# Refining a minibinder against a bacterial dehydrogenase domain

The target was a D-isomer specific 2-hydroxyacid dehydrogenase catalytic domain-containing protein from candidate-phyla bacteria: MAKPSPKTQIKLKVRIPRIIMDIRDADPTLLEKLEPGLETLDARIKVIGEGAETLPHVFSLEEAMEEADIWVVFSNKRPKDLKDIVMAGIVPVMLEGLHPAAENYNPSEESGNAFLFPRLSVWYIYGSLVRAIENFGFTYDWKTLTEHGKELAV

The starting binder had 88 residues: MSILESLKERAKRKFKEFEPSSSKSPKKAFRLIAIALLLELIEEYRRRRRNRGGGSKSEEAKKEYKEYDEAYEEMAEIFDKIEEKLEQ

Modelled complex:
């Protein structure tokens, strides 16, 4: 009968978020301007769409959705696959107004279903992205957010 | 002076002191400065959130989040204006 032993002091690595940068239907220079800020983020980043060639790409929507926790929409158009994205438990970061049910997540109120930026600009996108990454580190908040995200499937 | 006011004044000062002719890649230099300032704001908010002990529903937590959100939007607006000038 093995007795419980003191746990080895293993540094448990918090899982970092996997982020899809969706530049389909978008100006790829927005993501390219953001690239210096991406090196400071604790996240795995891949791109779907053409452009930003210095970053790793994913070429299949199905593969992207299997690898994503956060989906950043660089377009002023709603992705056709937004429903599938949110039903897979992926949290969108996107422009305000793309979906009538979208509400910016507020951890103080435990409300909202996405991270929304008010303008299609590098600095507003970066801010919403950093907020998403910060909240990914709070497991309870993240589960709440992904559950609310299903409101965007209609 | 609040940390928010200090960060806003630093952003304004960096904009006034930015001289494109003193950098070989002024757009990249500006973006690195902007990212650094935004990260300082973010780190200060994270520090306050940790020191509060994690509660996110208190009136103090709501006030801190609102201050952070407003400061970020003001800095983002400043950086957008600088970006527009650099693209002219």

The site centred on the target's helical stretch from W123 to E134, flanked by loops carrying P107, R119 and F138. The binder met it with its second and third helices and the loop between them. All structures, and all judgements of whether binding rose, fell or held, were computed rather than measured.

## Round 1: R31M/Y68L

R31M/Y68L made the binder's predicted binding far worse. Binder R31 had rested against target W123 and the like-charged K33, and binder Y68 against target R131. The variant could not be placed reliably, so the contacts offered no explanation.

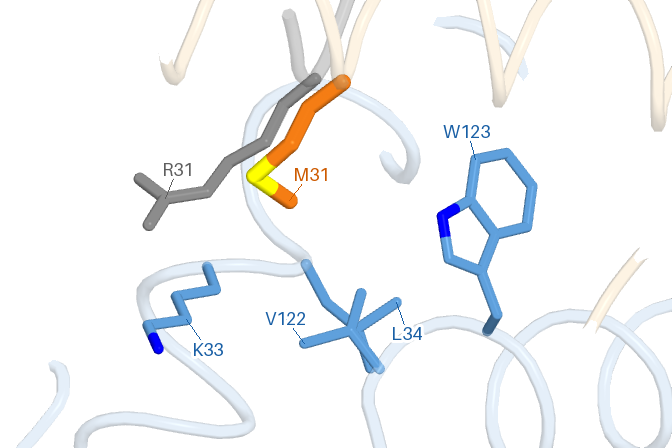
R31M beside target K33 and W123, with the old side chain gray, the new one orange and target residues blue. Throughout, dashed lines are the polar contacts of just the one model drawn; the text goes by what most predictions agree on, which may be fewer bonds.

## Round 2: R31Y/F79M

According to the structural model, R31Y/F79M decreased binding. Both original residues had touched target W123, so disturbing their fit around its ring may have mattered, but the new placement was again uncertain.

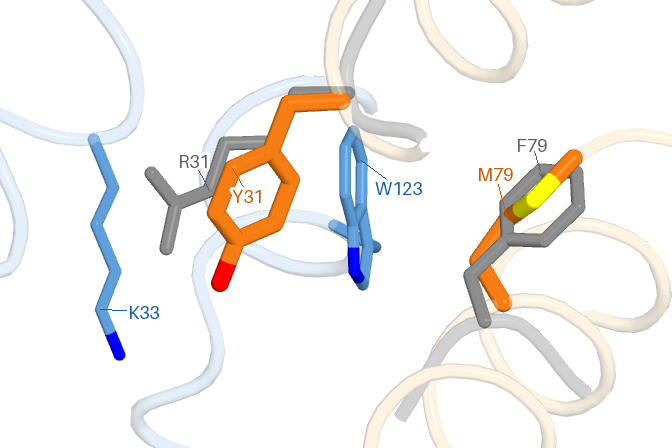
R31Y/F79M with target K33 and W123.

## Round 3: K66Q

The computed verdict on K66Q was essentially unchanged binding. Neither side chain at this third-helix position touched the target consistently. The starting design remained the running best.

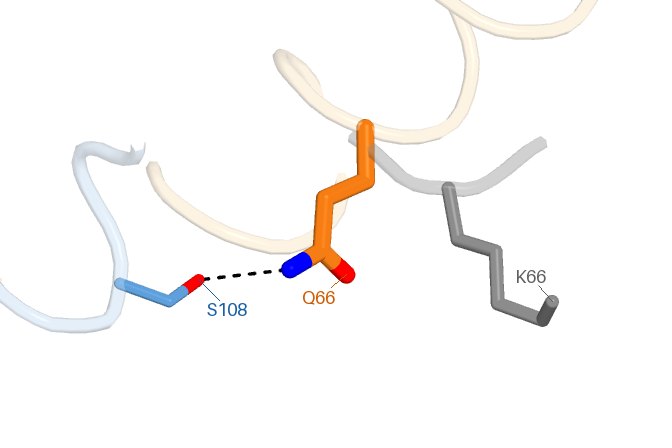
K66Q near target S108.

## Round 4: G53P/S56K

With G53P/S56K, the binder was predicted to bind more tightly than the running best. In its loop, S56 had hydrogen-bonded to the backbone of target P107, whereas K56 lay against target Y140. The binder shifted, its G55 forming a backbone hydrogen bond with Y140. P53 made no lasting contact but may have stiffened the loop. Both replacements were kept, their contributions unseparated.

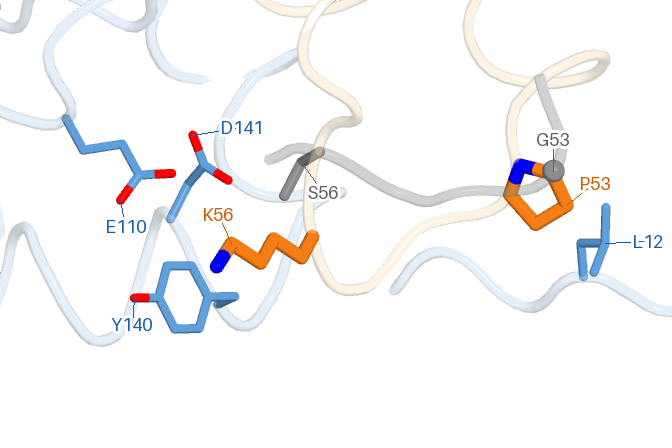
G53P/S56K near target E110, Y140 and D141, with the old binder laid onto the new pose.

## Round 5: R46W

R46W left predicted binding about the same. On the second helix, arginine had formed salt bridges with target D42 and E134 and a hydrogen bond to the backbone of T40. Tryptophan held none of these, and the contacts did not explain why that was tolerated. R46 stayed.

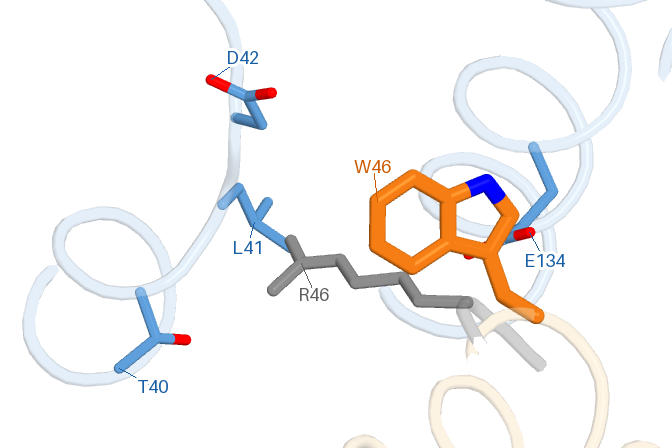
R46W with target T40, D42 and E134.

## Round 6: G55E

In the model, G55E increased binding. The backbone hydrogen bonds to target T139 and Y140 persisted, while binder K57 gained hydrogen bonds to target Y105 and D141. Glutamate, being less flexible in its backbone than glycine, may have steadied the loop. It was carried forward.

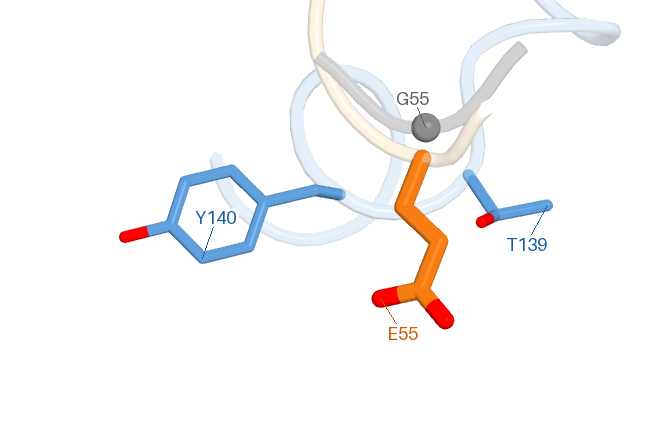
G55E beside target T139 and Y140.

## Round 7: K56Y

The predicted verdict on K56Y was greatly reduced binding. Lysine's contact with target Y140 gave way to a backbone hydrogen bond with target S108. The binder shifted, and its E55 lost the link to target T139, suggesting that a slender lysine suited this loop better than a bulky ring.

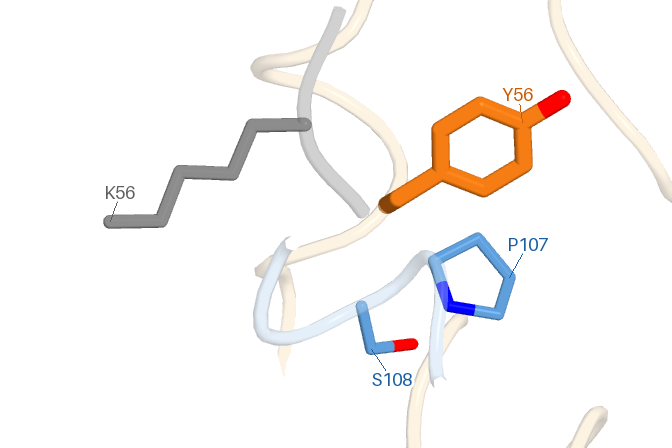
K56Y near target P107 and S108, with the old binder laid onto the new pose.

## Round 8: R31D

R31D gave a binder expected to bind more loosely than the running best. Aspartate turned the like-charge pairing with target K33 into a salt bridge but lost contact with target W123. Covering that ring was apparently worth more than matching the charge.

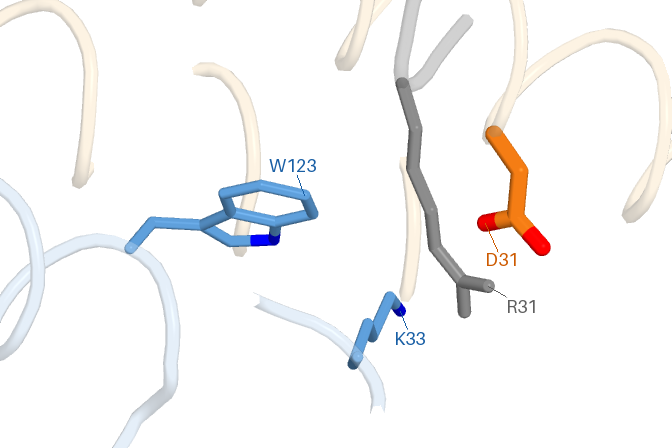
R31D with target K33 and W123.

## Round 9: Y45H/E77L/E83D

Y45H/E77L/E83D made predicted binding worse. H45 still met target E134, and L77, like the glutamate, only grazed target Y124. The shorter D83 lost the hydrogen bond to target W123, and binder E55 lost its backbone links. No single replacement could be blamed.

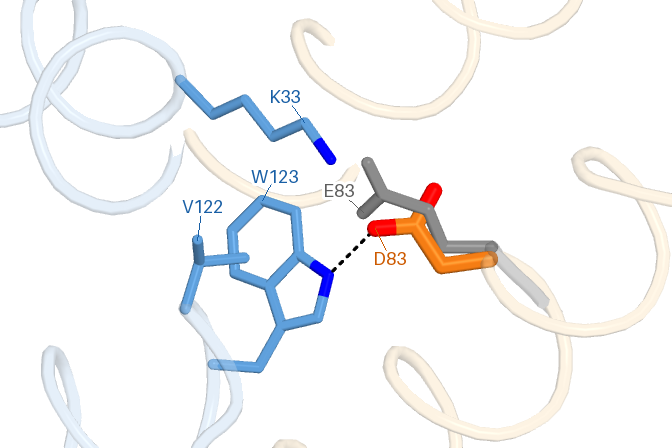
E83D near target K33, V122 and W123.

## Round 10: I35V/Y72T/E84Q

According to the model, I35V/Y72T/E84Q greatly increased binding. V35 kept isoleucine's contact with target W123 but gave up P36 and G37. Y72 had touched target V130, whereas T72 nestled against G127, V130 and R131. Q84 brushed target R119, where glutamate had made no lasting contact.

Binder R49 also gained a hydrogen bond to the backbone of target G137. Smaller side chains may have let the helices seat better, though none was tested alone. All three entered the running best.

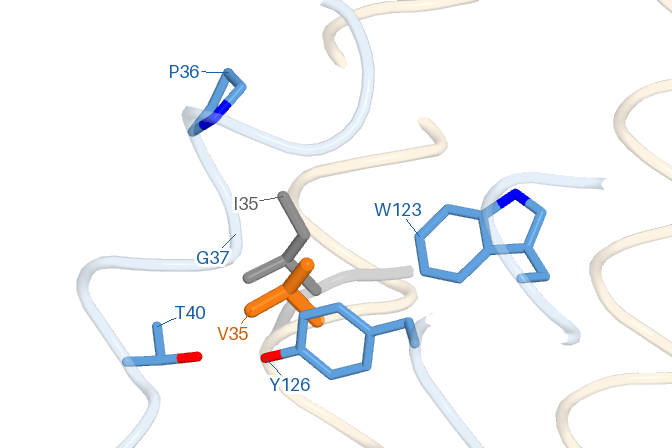
I35V with target P36, G37 and W123.

## Round 11: K56I/K57T/A76V

The computed verdict on K56I/K57T/A76V was sharply reduced binding. Binder K57 had hydrogen-bonded to target Y105 and N135 and formed a salt bridge with D141, while K56 had touched target Y140. Neither shorter replacement stayed in contact, and the binder shifted. V76 added target W123 to alanine's contact with Y124. Losing the loop's anchors was a plausible cause.

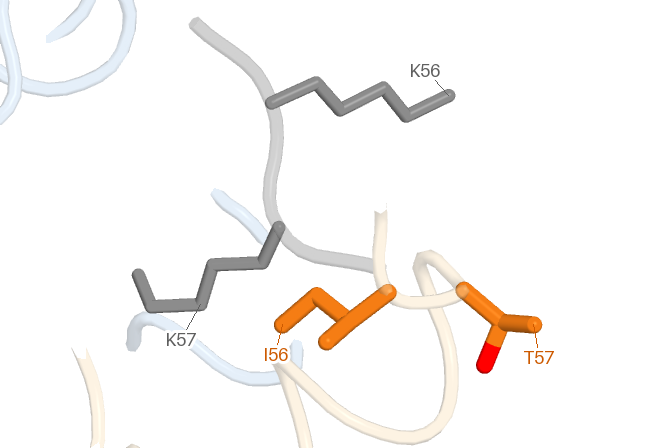
K56I/K57T, with the old binder laid onto the new pose and no target residue close enough to draw.

## Round 12: A34K/R46K/E55W

A34K/R46K/E55W was predicted to bind far more loosely than the running best. The binder adopted a different pose, and neither K46 nor W55 kept its predecessor's contacts. Alanine had sat against target W123, but K34 reached target T40, Y126 and V130, perhaps because it could not fit the original space.

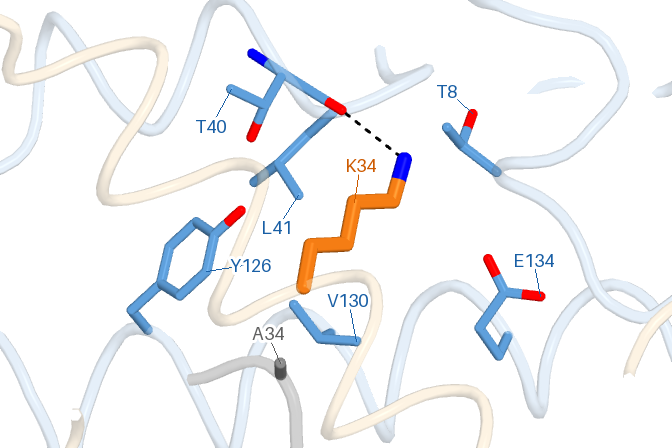
A34K near target T40, Y126 and V130, with the old binder laid onto the new pose.

## Round 13: E73D

E73D made modelled binding far worse. On the third helix, aspartate preserved the salt bridge with target R131 but lost the hydrogen bond to target N104, touching Y124 instead. With the charge unchanged, glutamate's extra reach was probably what counted.

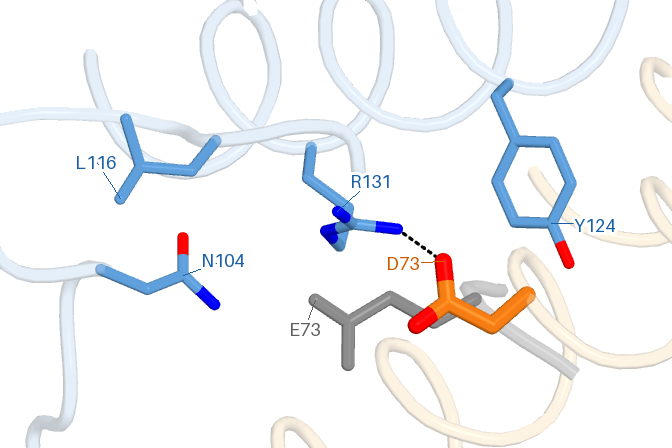
E73D with target N104, Y124 and R131.

## Round 14: R46W

In the model, R46W now greatly decreased binding. Tryptophan traded the salt bridges to target D42 and E134 for contact with E134 and F138. The binder shifted, and its R49 let go of target G137. Since round 5 had tolerated this replacement, its cost seemed to depend on the surrounding design.

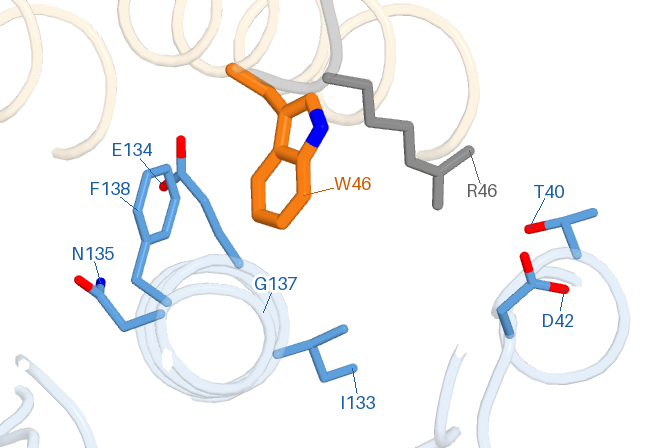
R46W near target D42, E134 and F138.

## Round 15: A34N/R46Q/Q84M

The predicted verdict on A34N/R46Q/Q84M was much weaker binding. N34 still touched target W123, and M84 still skimmed target R119. Neutral Q46 lost arginine's salt bridges, and binder R49 lost its bond to target G137. These losses may have contributed, although the replacements were not separated.

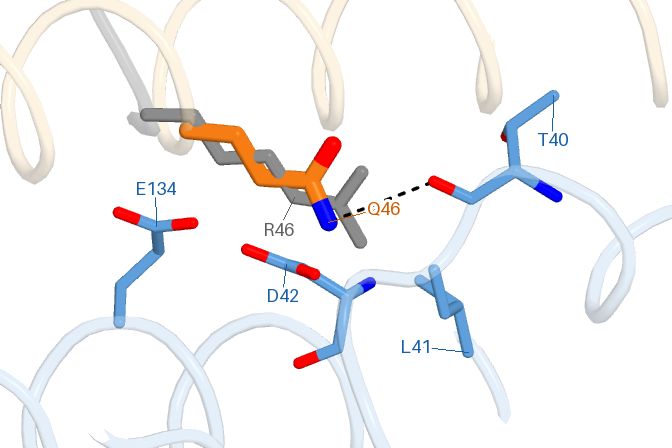
R46Q near target T40, D42 and E134, with the old binder laid onto the new pose.

## Round 16: Y45M

Y45M gave a predicted looser binder than the running best. Methionine kept tyrosine's contact with target E134, but binder R49 and D69 lost hydrogen bonds to target G137 and N135, respectively. The broad ring may have helped position the helices.

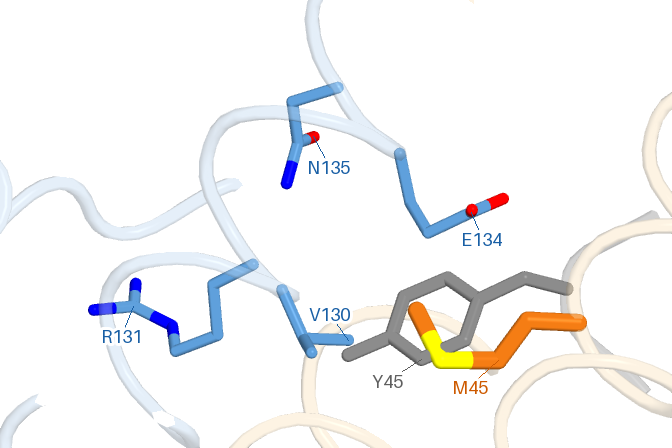
Y45M near target V130, R131 and E134.

## The final design

The best design came from round 10 and carried I35V/G53P/G55E/S56K/Y72T/E84Q. Its modelled interface was confident, and its predicted binding far exceeded the start's.

Final sequence: MSILESLKERAKRKFKEFEPSSSKSPKKAFRLIAVALLLELIEEYRRRRRNRPGEKKSEEAKKEYKEYDEATEEMAEIFDKIEQKLEQ

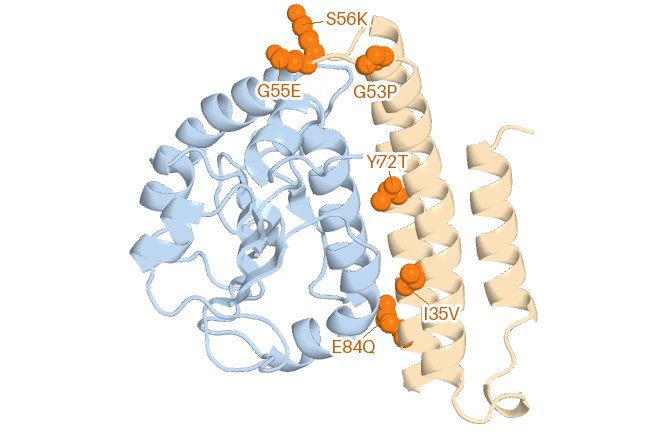
The final complex, with the target pale blue, the binder pale orange and side chains that differ from the start as orange spheres.

## What the predictions favored

The predictions favored surrounding target W123 with nonpolar surface from binder F30, A34, V35, L38 and F79, plus R31's long side chain and a hydrogen bond from E83. Compact V35 and T72 were favored as part of a group, while tyrosine was preferred at binder position 45.

In the binder's loop, the favored arrangement had P53, E55's backbone bonded to target T139 and Y140, K56 against Y140, and K57 reaching target Y105, N135 and D141. On the helices, binder D69 and E73 paired with target R131, and D80 with target R119. Binder R46 paired with target D42 and E134, and R49 held the backbone of target G137.

The changes to avoid were shortening binder E73, swapping R31 for an acid, placing tyrosine at 56 and, in the final design, placing tryptophan at 46. Combinations that enlarged A34 or removed the loop lysines were also disfavored.